The starting design is an 87-residue helical minibinder set against a DUF6455 domain-containing protein from Rhodobacterales.

Target sequence: MKPLGDRKQHYWLVKQMAKATGADVVGAHASGRLAQSDWANLVQTCRECDWSEGCQRWLHTNPKASDAPASCPNCDRFAALQAV

Starting binder: NLAYHELSDEEEQAIDNALEEIFAEFSDDEIAAAGRGSRRLMRRIERKGRRLMKRMSPDVAANFYLDLMLFIGAFGHQAAMDERRNQ

In silico complex, binder last:
């Protein structure tokens, strides 16, 4: 069993990926579209990810993108958060 | 009323900087304890948050508070899952 990633580090990675892809996490939560537990699960999934170094490099070179890369285990969730 | 506001990149950076100050003052476990119902830790974190909010416009402060509550709750949830993994 591999160790889980750091809580604070992966919180920031998810937040940065949401920003880069236009997925408005805080707005979705404020409107009731994203429960607290849904947000926590996004971060937990990110902590289980094997691609975290790639994620950091991708974010460094892609401060804005239409979609998260397929290597991100949350890419479909970010796409759903982009929807109105 | 509506708590969430669309912010500029600079305003969002100010929120991230404020969250980083909280991350620096409180350990992961302290934040998780607040998220799991510790009234003492929640009050301590909220006190720091309110101090930071005084340096913000009302719109920035409202978004910061929402973000802070999401963050605290996520840490509490993650701590519970970590306990299950370690048992």
């Amino acid at each position: 069993m591999k160790p889980l990633g750091d809580r604070k580090q992966h919180y920031w990675l998810v937040k940065q990926m949401a920003k880069a892809t236009g997925a408005d996490v805080v707005g979705a939560h404020a409107s009731g579209r994203l429960a607290q537990s849904d947000w926590a699960n996004l971060v937990q999934t990110c902590r289980e990810c094997d691609w975290s170094e790639g994620c950091q490099r991708w974010l460094h070179t892609n401060p804005k993108a239409s979609d998260a890369p397929a290597s991100c285990p949350n890419c479909d969730r970010f796409a759903a958060l982009q929807a109105v | 009323n509506l708590a969430y506001h669309e912010l500029s990149d600079e305003e969002e950076q100010a929120i991230d900087n404020a969250l980083e100050e909280i991350f620096a003052e409180f350990s992961d476990d302290e934040i998780a304890a607040a998220g799991r119902g510790s009234r003492r830790l929640m009050r301590r974190i909220e006190r720091k948050g309110r101090r930071l909010m005084k340096r913000m416009s009302p719109d920035v402060a409202a978004n910061f508070y929402l973000d802070l509550m999401l963050f605290i709750g996520a840490f509490g949830h993650q701590a519970a899952m970590d306990e299950r993994r370690n048992q």

Every structure and every effect on binding here comes from a prediction model, with nothing measured.

The binder's fourth helix lies across target Y11, V26, W39, A40 and V43, then pairs its D82 with target R7 and R47. Its first helix covers target W12 and the nearby lysines, while acidic residues on its second helix meet target R7 and K8. Each round makes one mutation in the working design, the best binder so far.

Round 1 tries D29→S, and the prediction is essentially unchanged. The aspartate, on the second helix, forms a salt bridge with target R7, whereas serine has no steady partner. That bridge appears dispensable.

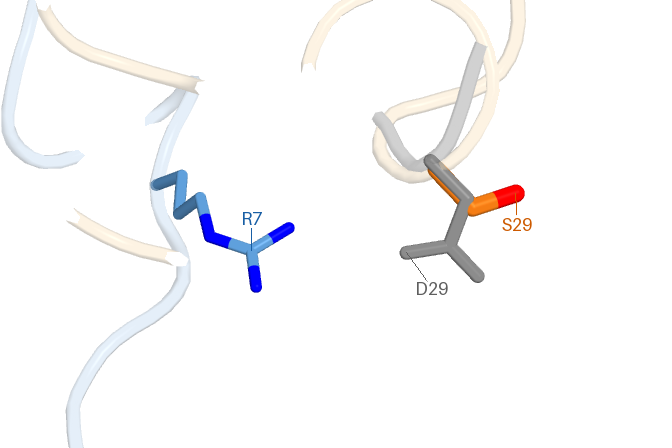
D29→S beside target R7, with the old side chain gray, the new one orange and the target blue. Dashes in these pictures mark polar contacts in a single prediction; the text follows the consensus of the predictions, so the two can differ.

In round 2, D29→A is predicted to be harmless but no help. Alanine also gives up the bridge to target R7, perhaps cheaply because binder D82 pairs with the same arginine. The aspartate stays.

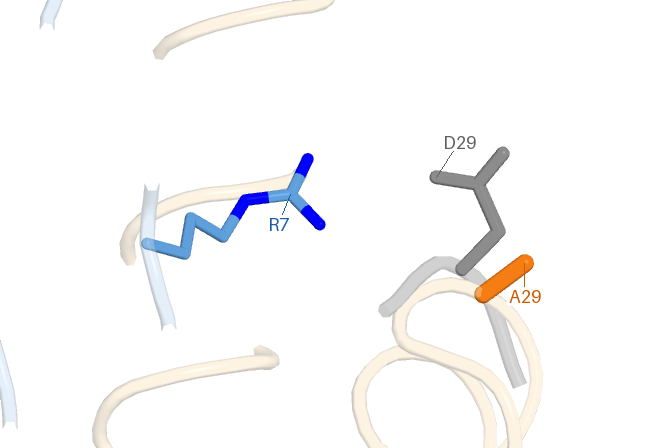
D29→A beside target R7.

Round 3 brings Q78→W to the fourth helix and comes out level with the working design. Glutamine rests against target R7 and V43. Tryptophan also reaches target Y11 and A40, hydrogen bonding to the latter's backbone, so extra contacts alone need not improve a design.

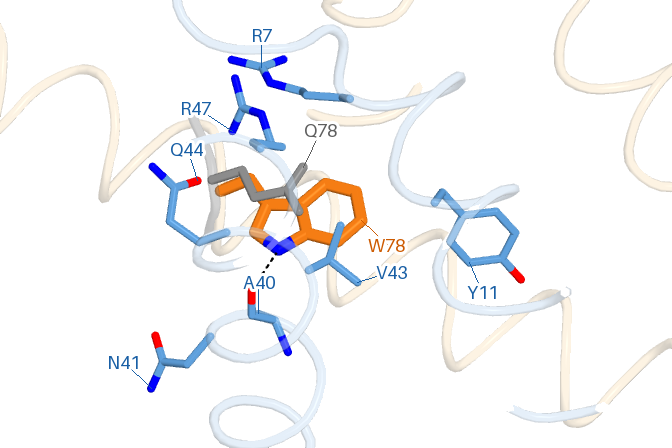
Q78→W among target R7, Y11, A40 and V43.

A80→E, in round 4, makes no real difference by the score. Although this position is on the fourth helix, neither side chain holds a contact with the target.

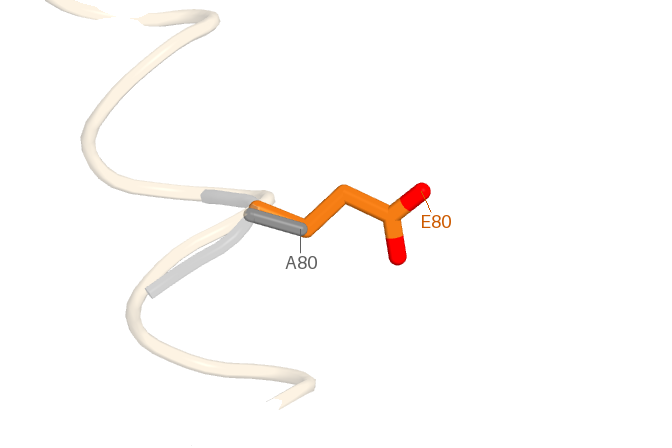
A80→E, with no target residue close enough to draw.

With Q78→L in round 5, the design is expected to be a far stronger binder. Leucine keeps glutamine's contacts with target R7 and V43 and adds target A40 and Q44. Along the same helix, binder F75 gains target Y11, and binder L70 and H77 settle against target Q36, although hydrogen bonds to target Y11 and Q36 are lost. A likely reading is that this partly nonpolar patch suits a medium-sized hydrophobic side chain better than a polar amide or a bulky tryptophan. L78 joins the working design.

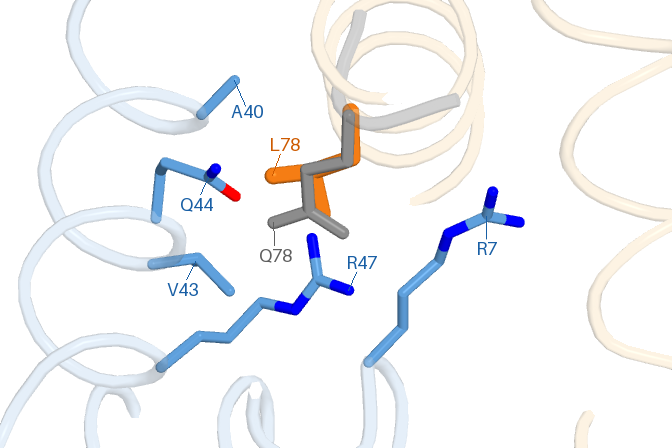
Q78→L among target R7, A40, V43 and Q44.

Round 6 tests F26→Y, which is computed to be neutral. This binder loop residue hydrogen bonds to target K8 through its backbone, and an added ring hydroxyl leaves that bond intact.

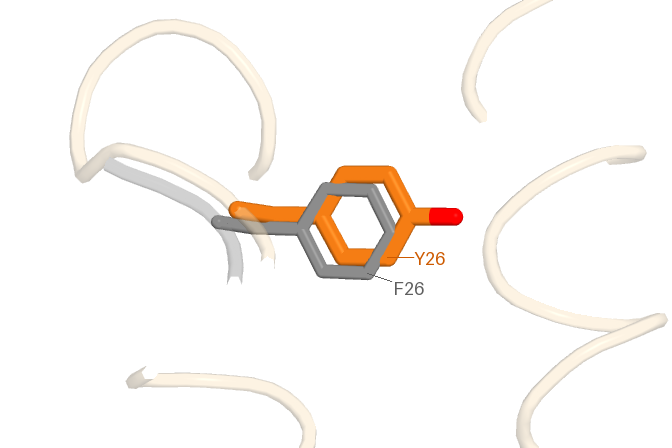
F26→Y, with no target residue near enough to show.

In round 7, F75→V comes out far behind in the prediction. From the fourth helix, phenylalanine spans target R7, K8 and Y11, but valine reaches only the arginine. Binder L66 and D67 also lose target V26, and binder A74 loses target A40. The short, branched valine, a poorer helix former, may disturb how the helix sits.

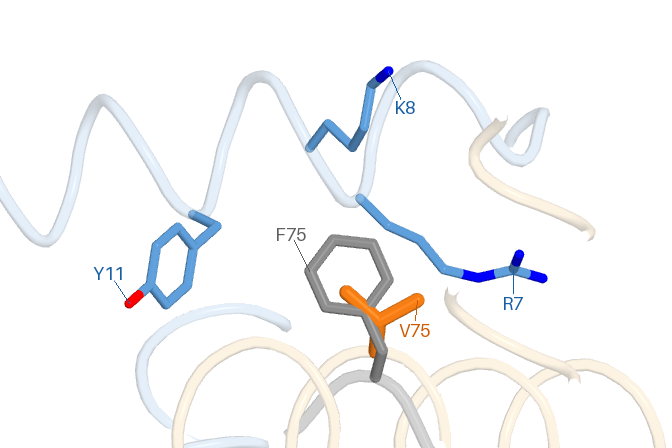
F75→V facing target R7, K8 and Y11.

Round 8 makes F75→A, and the result is inferior by the score. Alanine keeps none of the ring's contacts, which supports the idea that a broad aromatic face is useful against target Y11 and the long side chain of target R7. The penalty is smaller than valine's, possibly because the rest of the helix keeps its contacts. F75 is retained.

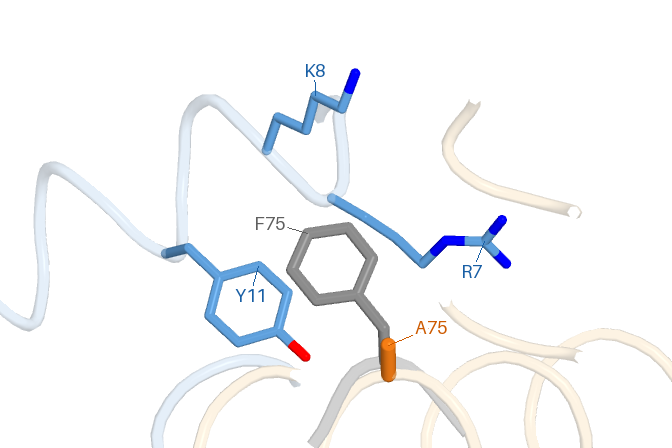
F75→A facing target R7, K8 and Y11.

L70→Y, in round 9, is predicted to be very harmful. This fourth-helix leucine nestles among target H29, Q36 and W39. Tyrosine loses target W39, and on the first helix binder D16 and L19 part from target K19 and K15, respectively. The longer, rigid ring probably fits poorly in a space that accommodates leucine.

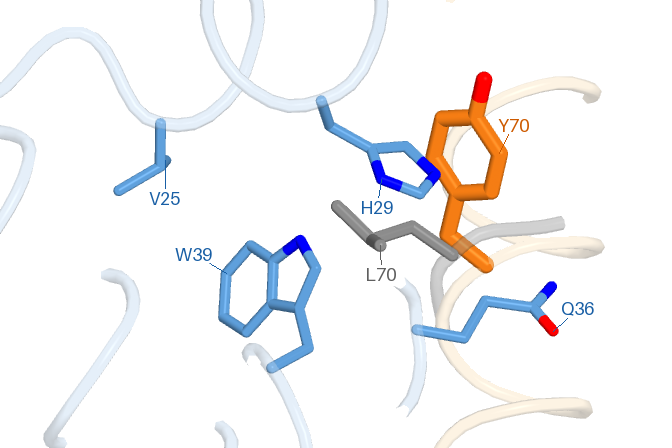
L70→Y among target V25, H29, Q36 and W39.

Round 10 puts D16→Y on the first helix, with little change in expected binding. Tyrosine still lies against target W12 but gives up the salt bridges to target K15 and K19. New bridges, from binder E12 to target K19 and binder E20 to target K8, may compensate.

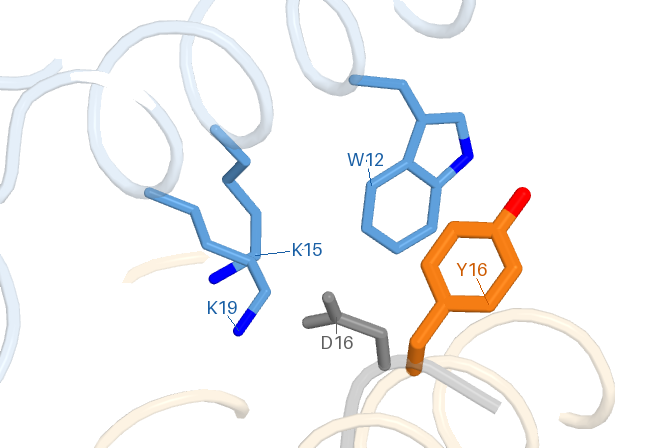
D16→Y near target W12, K15 and K19.

The prediction is also about even for E20→D in round 11. Glutamate, on the first helix, leans on target W12, while the shorter aspartate only grazes it. That contact seems to contribute little.

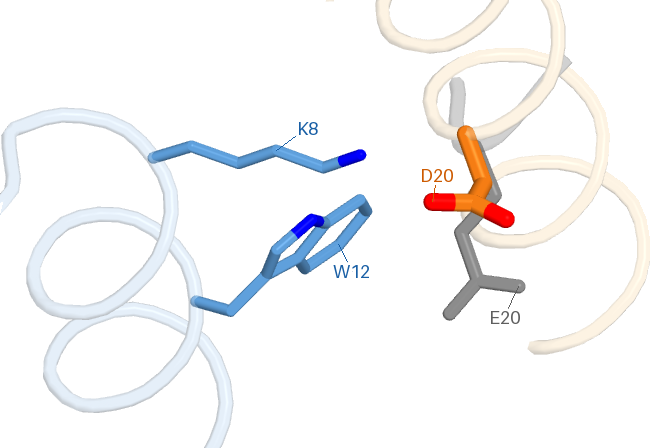
E20→D near target K8 and W12.

Round 12 introduces F23→Q, which comes out ahead in the prediction. Phenylalanine on the first helix touches target K8, Y11 and W12. Glutamine lets go of the tyrosine, keeps the others and adds a hydrogen bond to target W12. Elsewhere, binder L70 gains target V26 and binder A74 gains target Y11, while binder L78 loses target A40. A tryptophan's ring NH can donate a hydrogen bond to an amide oxygen, so the benefit may come from a polar partner here, from the resettled fourth helix, or both. Q23 is carried forward with L78.

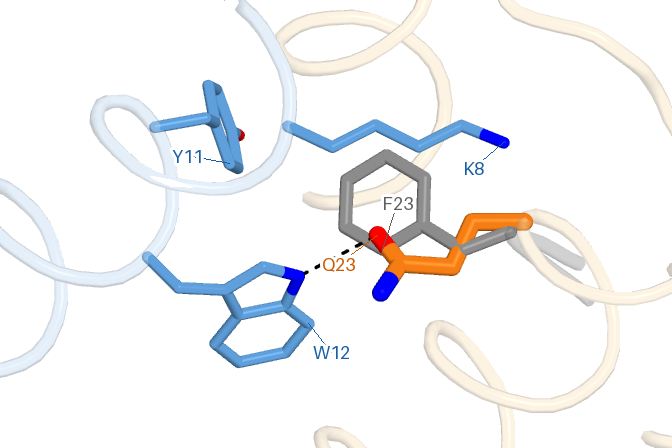
F23→Q beside target K8, Y11 and W12.

In round 13, D16→N is neither superior nor inferior by the score. Asparagine stays against target W12 and trades the lysine salt bridges for a hydrogen bond to target K15, while binder D9 and E12 pick up target K19. As with tyrosine, other acidic residues may cover for the missing charge.

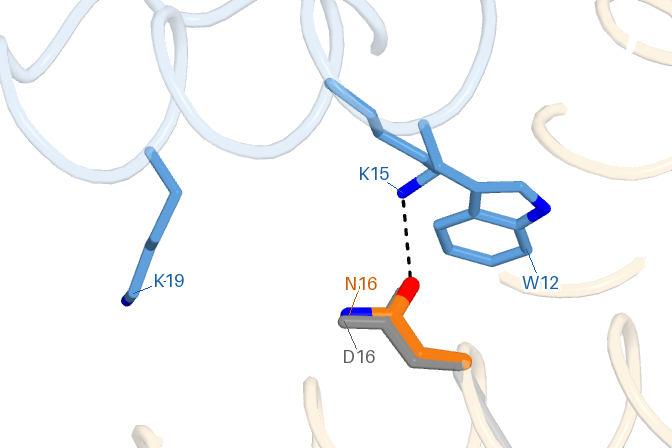
D16→N near target W12, K15 and K19.

Round 14 reverses a first-helix charge with E12→K, and this is computed to be favorable. Both side chains only brush target K19, so the local contacts do not explain the result. The effect may be indirect, since binder H5, in the opening loop, now hydrogen bonds to target D24 and lies against target D24 and A83. The working design takes on K12.

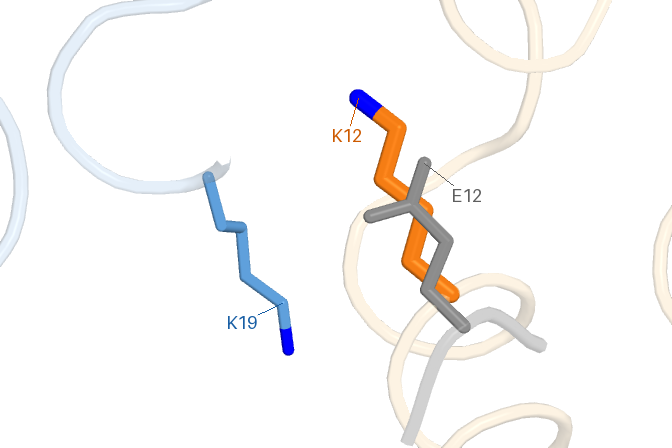
E12→K beside target K19.

Another charge reversal, E20→R in round 15, leaves the prediction about where it was. Arginine rests on target W12 as glutamate does, suggesting that charge matters little at this position.

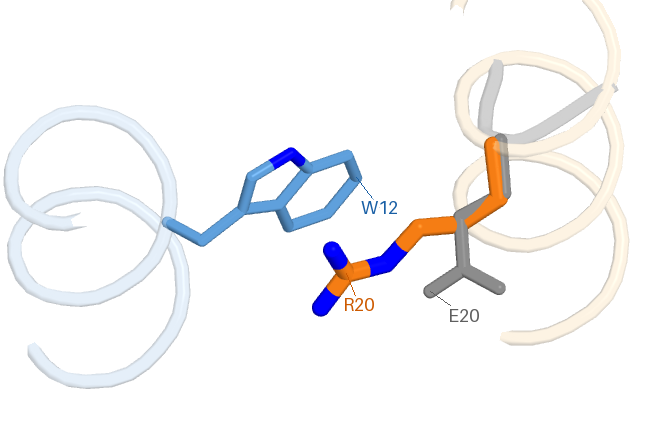
E20→R beside target W12.

F75→Y, in round 16, is predicted to be harmless, though without a gain that would carry it forward. Both rings contact target R7 and Y11. Set beside valine and alanine, this points to the aromatic ring as the useful feature.

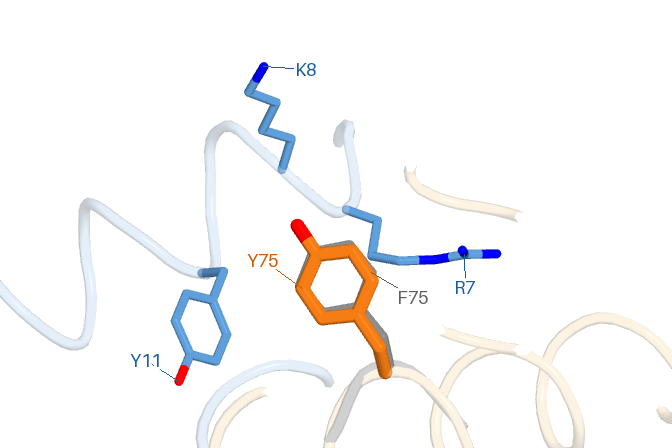
F75→Y facing target R7, K8 and Y11.

Round 17 tries D67→H on the fourth helix and roughly ties in the prediction. Aspartate forms a salt bridge with target K15 and touches target V26. Histidine lies against both without the bridge, so packing may stand in for the charge pair.

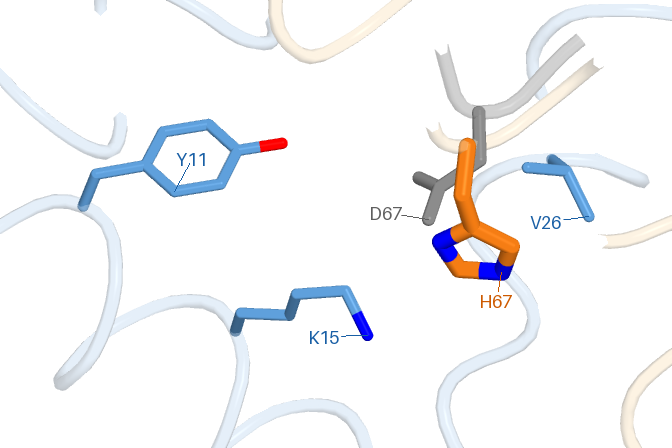
D67→H among target Y11, K15 and V26.

With A74→W in round 18, the design is expected to be a much weaker binder. Alanine sits in the middle of the fourth helix's contact face, close against target Y11 and A40. Tryptophan adds target R7, W39 and V43, but binder L70 loses target V25 and V26, and binder F75 loses target R7. The large ring probably acts as a wedge where a methyl group lets the helix lie close.

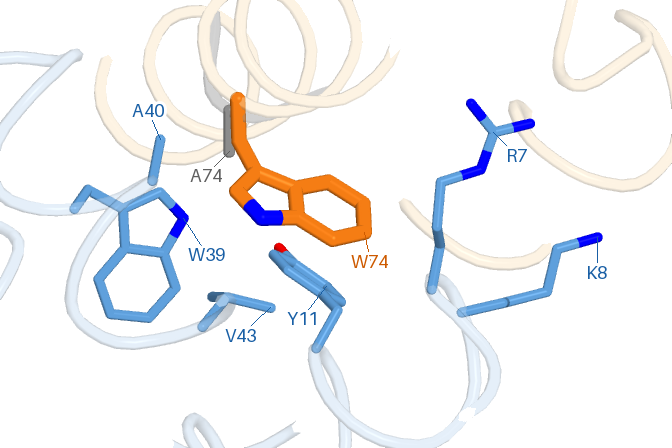
A74→W among target R7, Y11, W39, A40 and V43.

In round 19, G49→A is computed to have no appreciable effect. Alanine generally suits a helix better than glycine, but this position is on the third helix and neither residue engages the target.

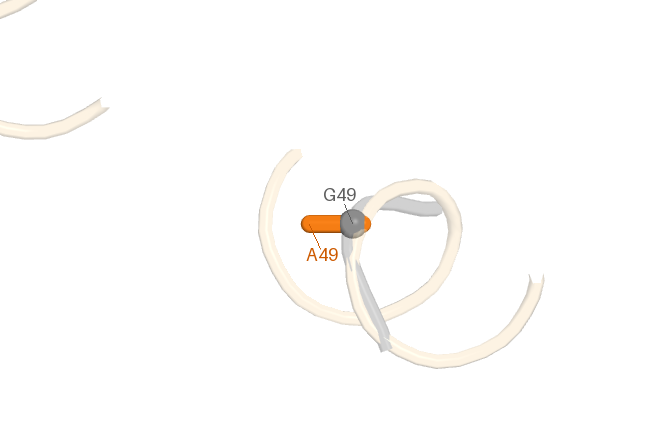
G49→A, with no target residue within drawing range.

The best design overall combines Q78→L, F23→Q and E12→K. It is far superior to the start by the score, and its interface is predicted with confidence.

Final binder: NLAYHELSDEEKQAIDNALEEIQAEFSDDEIAAAGRGSRRLMRRIERKGRRLMKRMSPDVAANFYLDLMLFIGAFGHLAAMDERRNQ

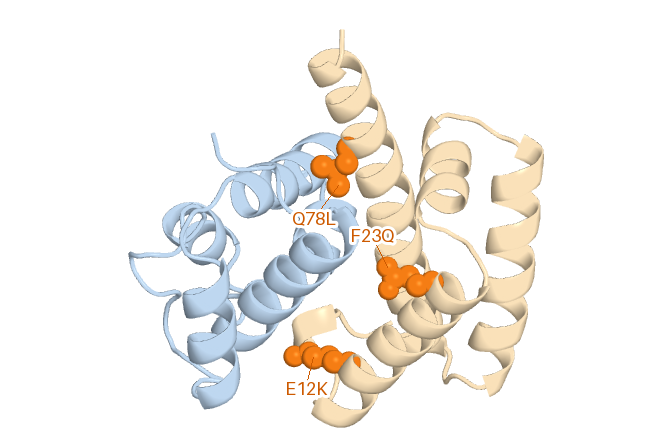
The whole final complex, with the target pale blue, the binder pale orange and the side chains that differ from the start as orange spheres.

Against this target, the predictions favor a closely seated fourth helix with side chains sized to their sites. That means leucine at binder position 70 against target H29, Q36 and W39, a small residue at 74 against target Y11 and A40, an aromatic ring at 75 against target R7 and Y11, and leucine at 78 against target V43 and Q44. On the first helix, they favor glutamine at 23, hydrogen bonded to target W12, and lysine at 12, for less clear reasons.

The salt bridges from binder positions 16, 29 and 67 each appear replaceable, and positions 20, 26, 49 and 80 tolerate the mutations tried. What the predictions argue against is a bulky ring at 70 or 74, or a small side chain in place of the ring at 75.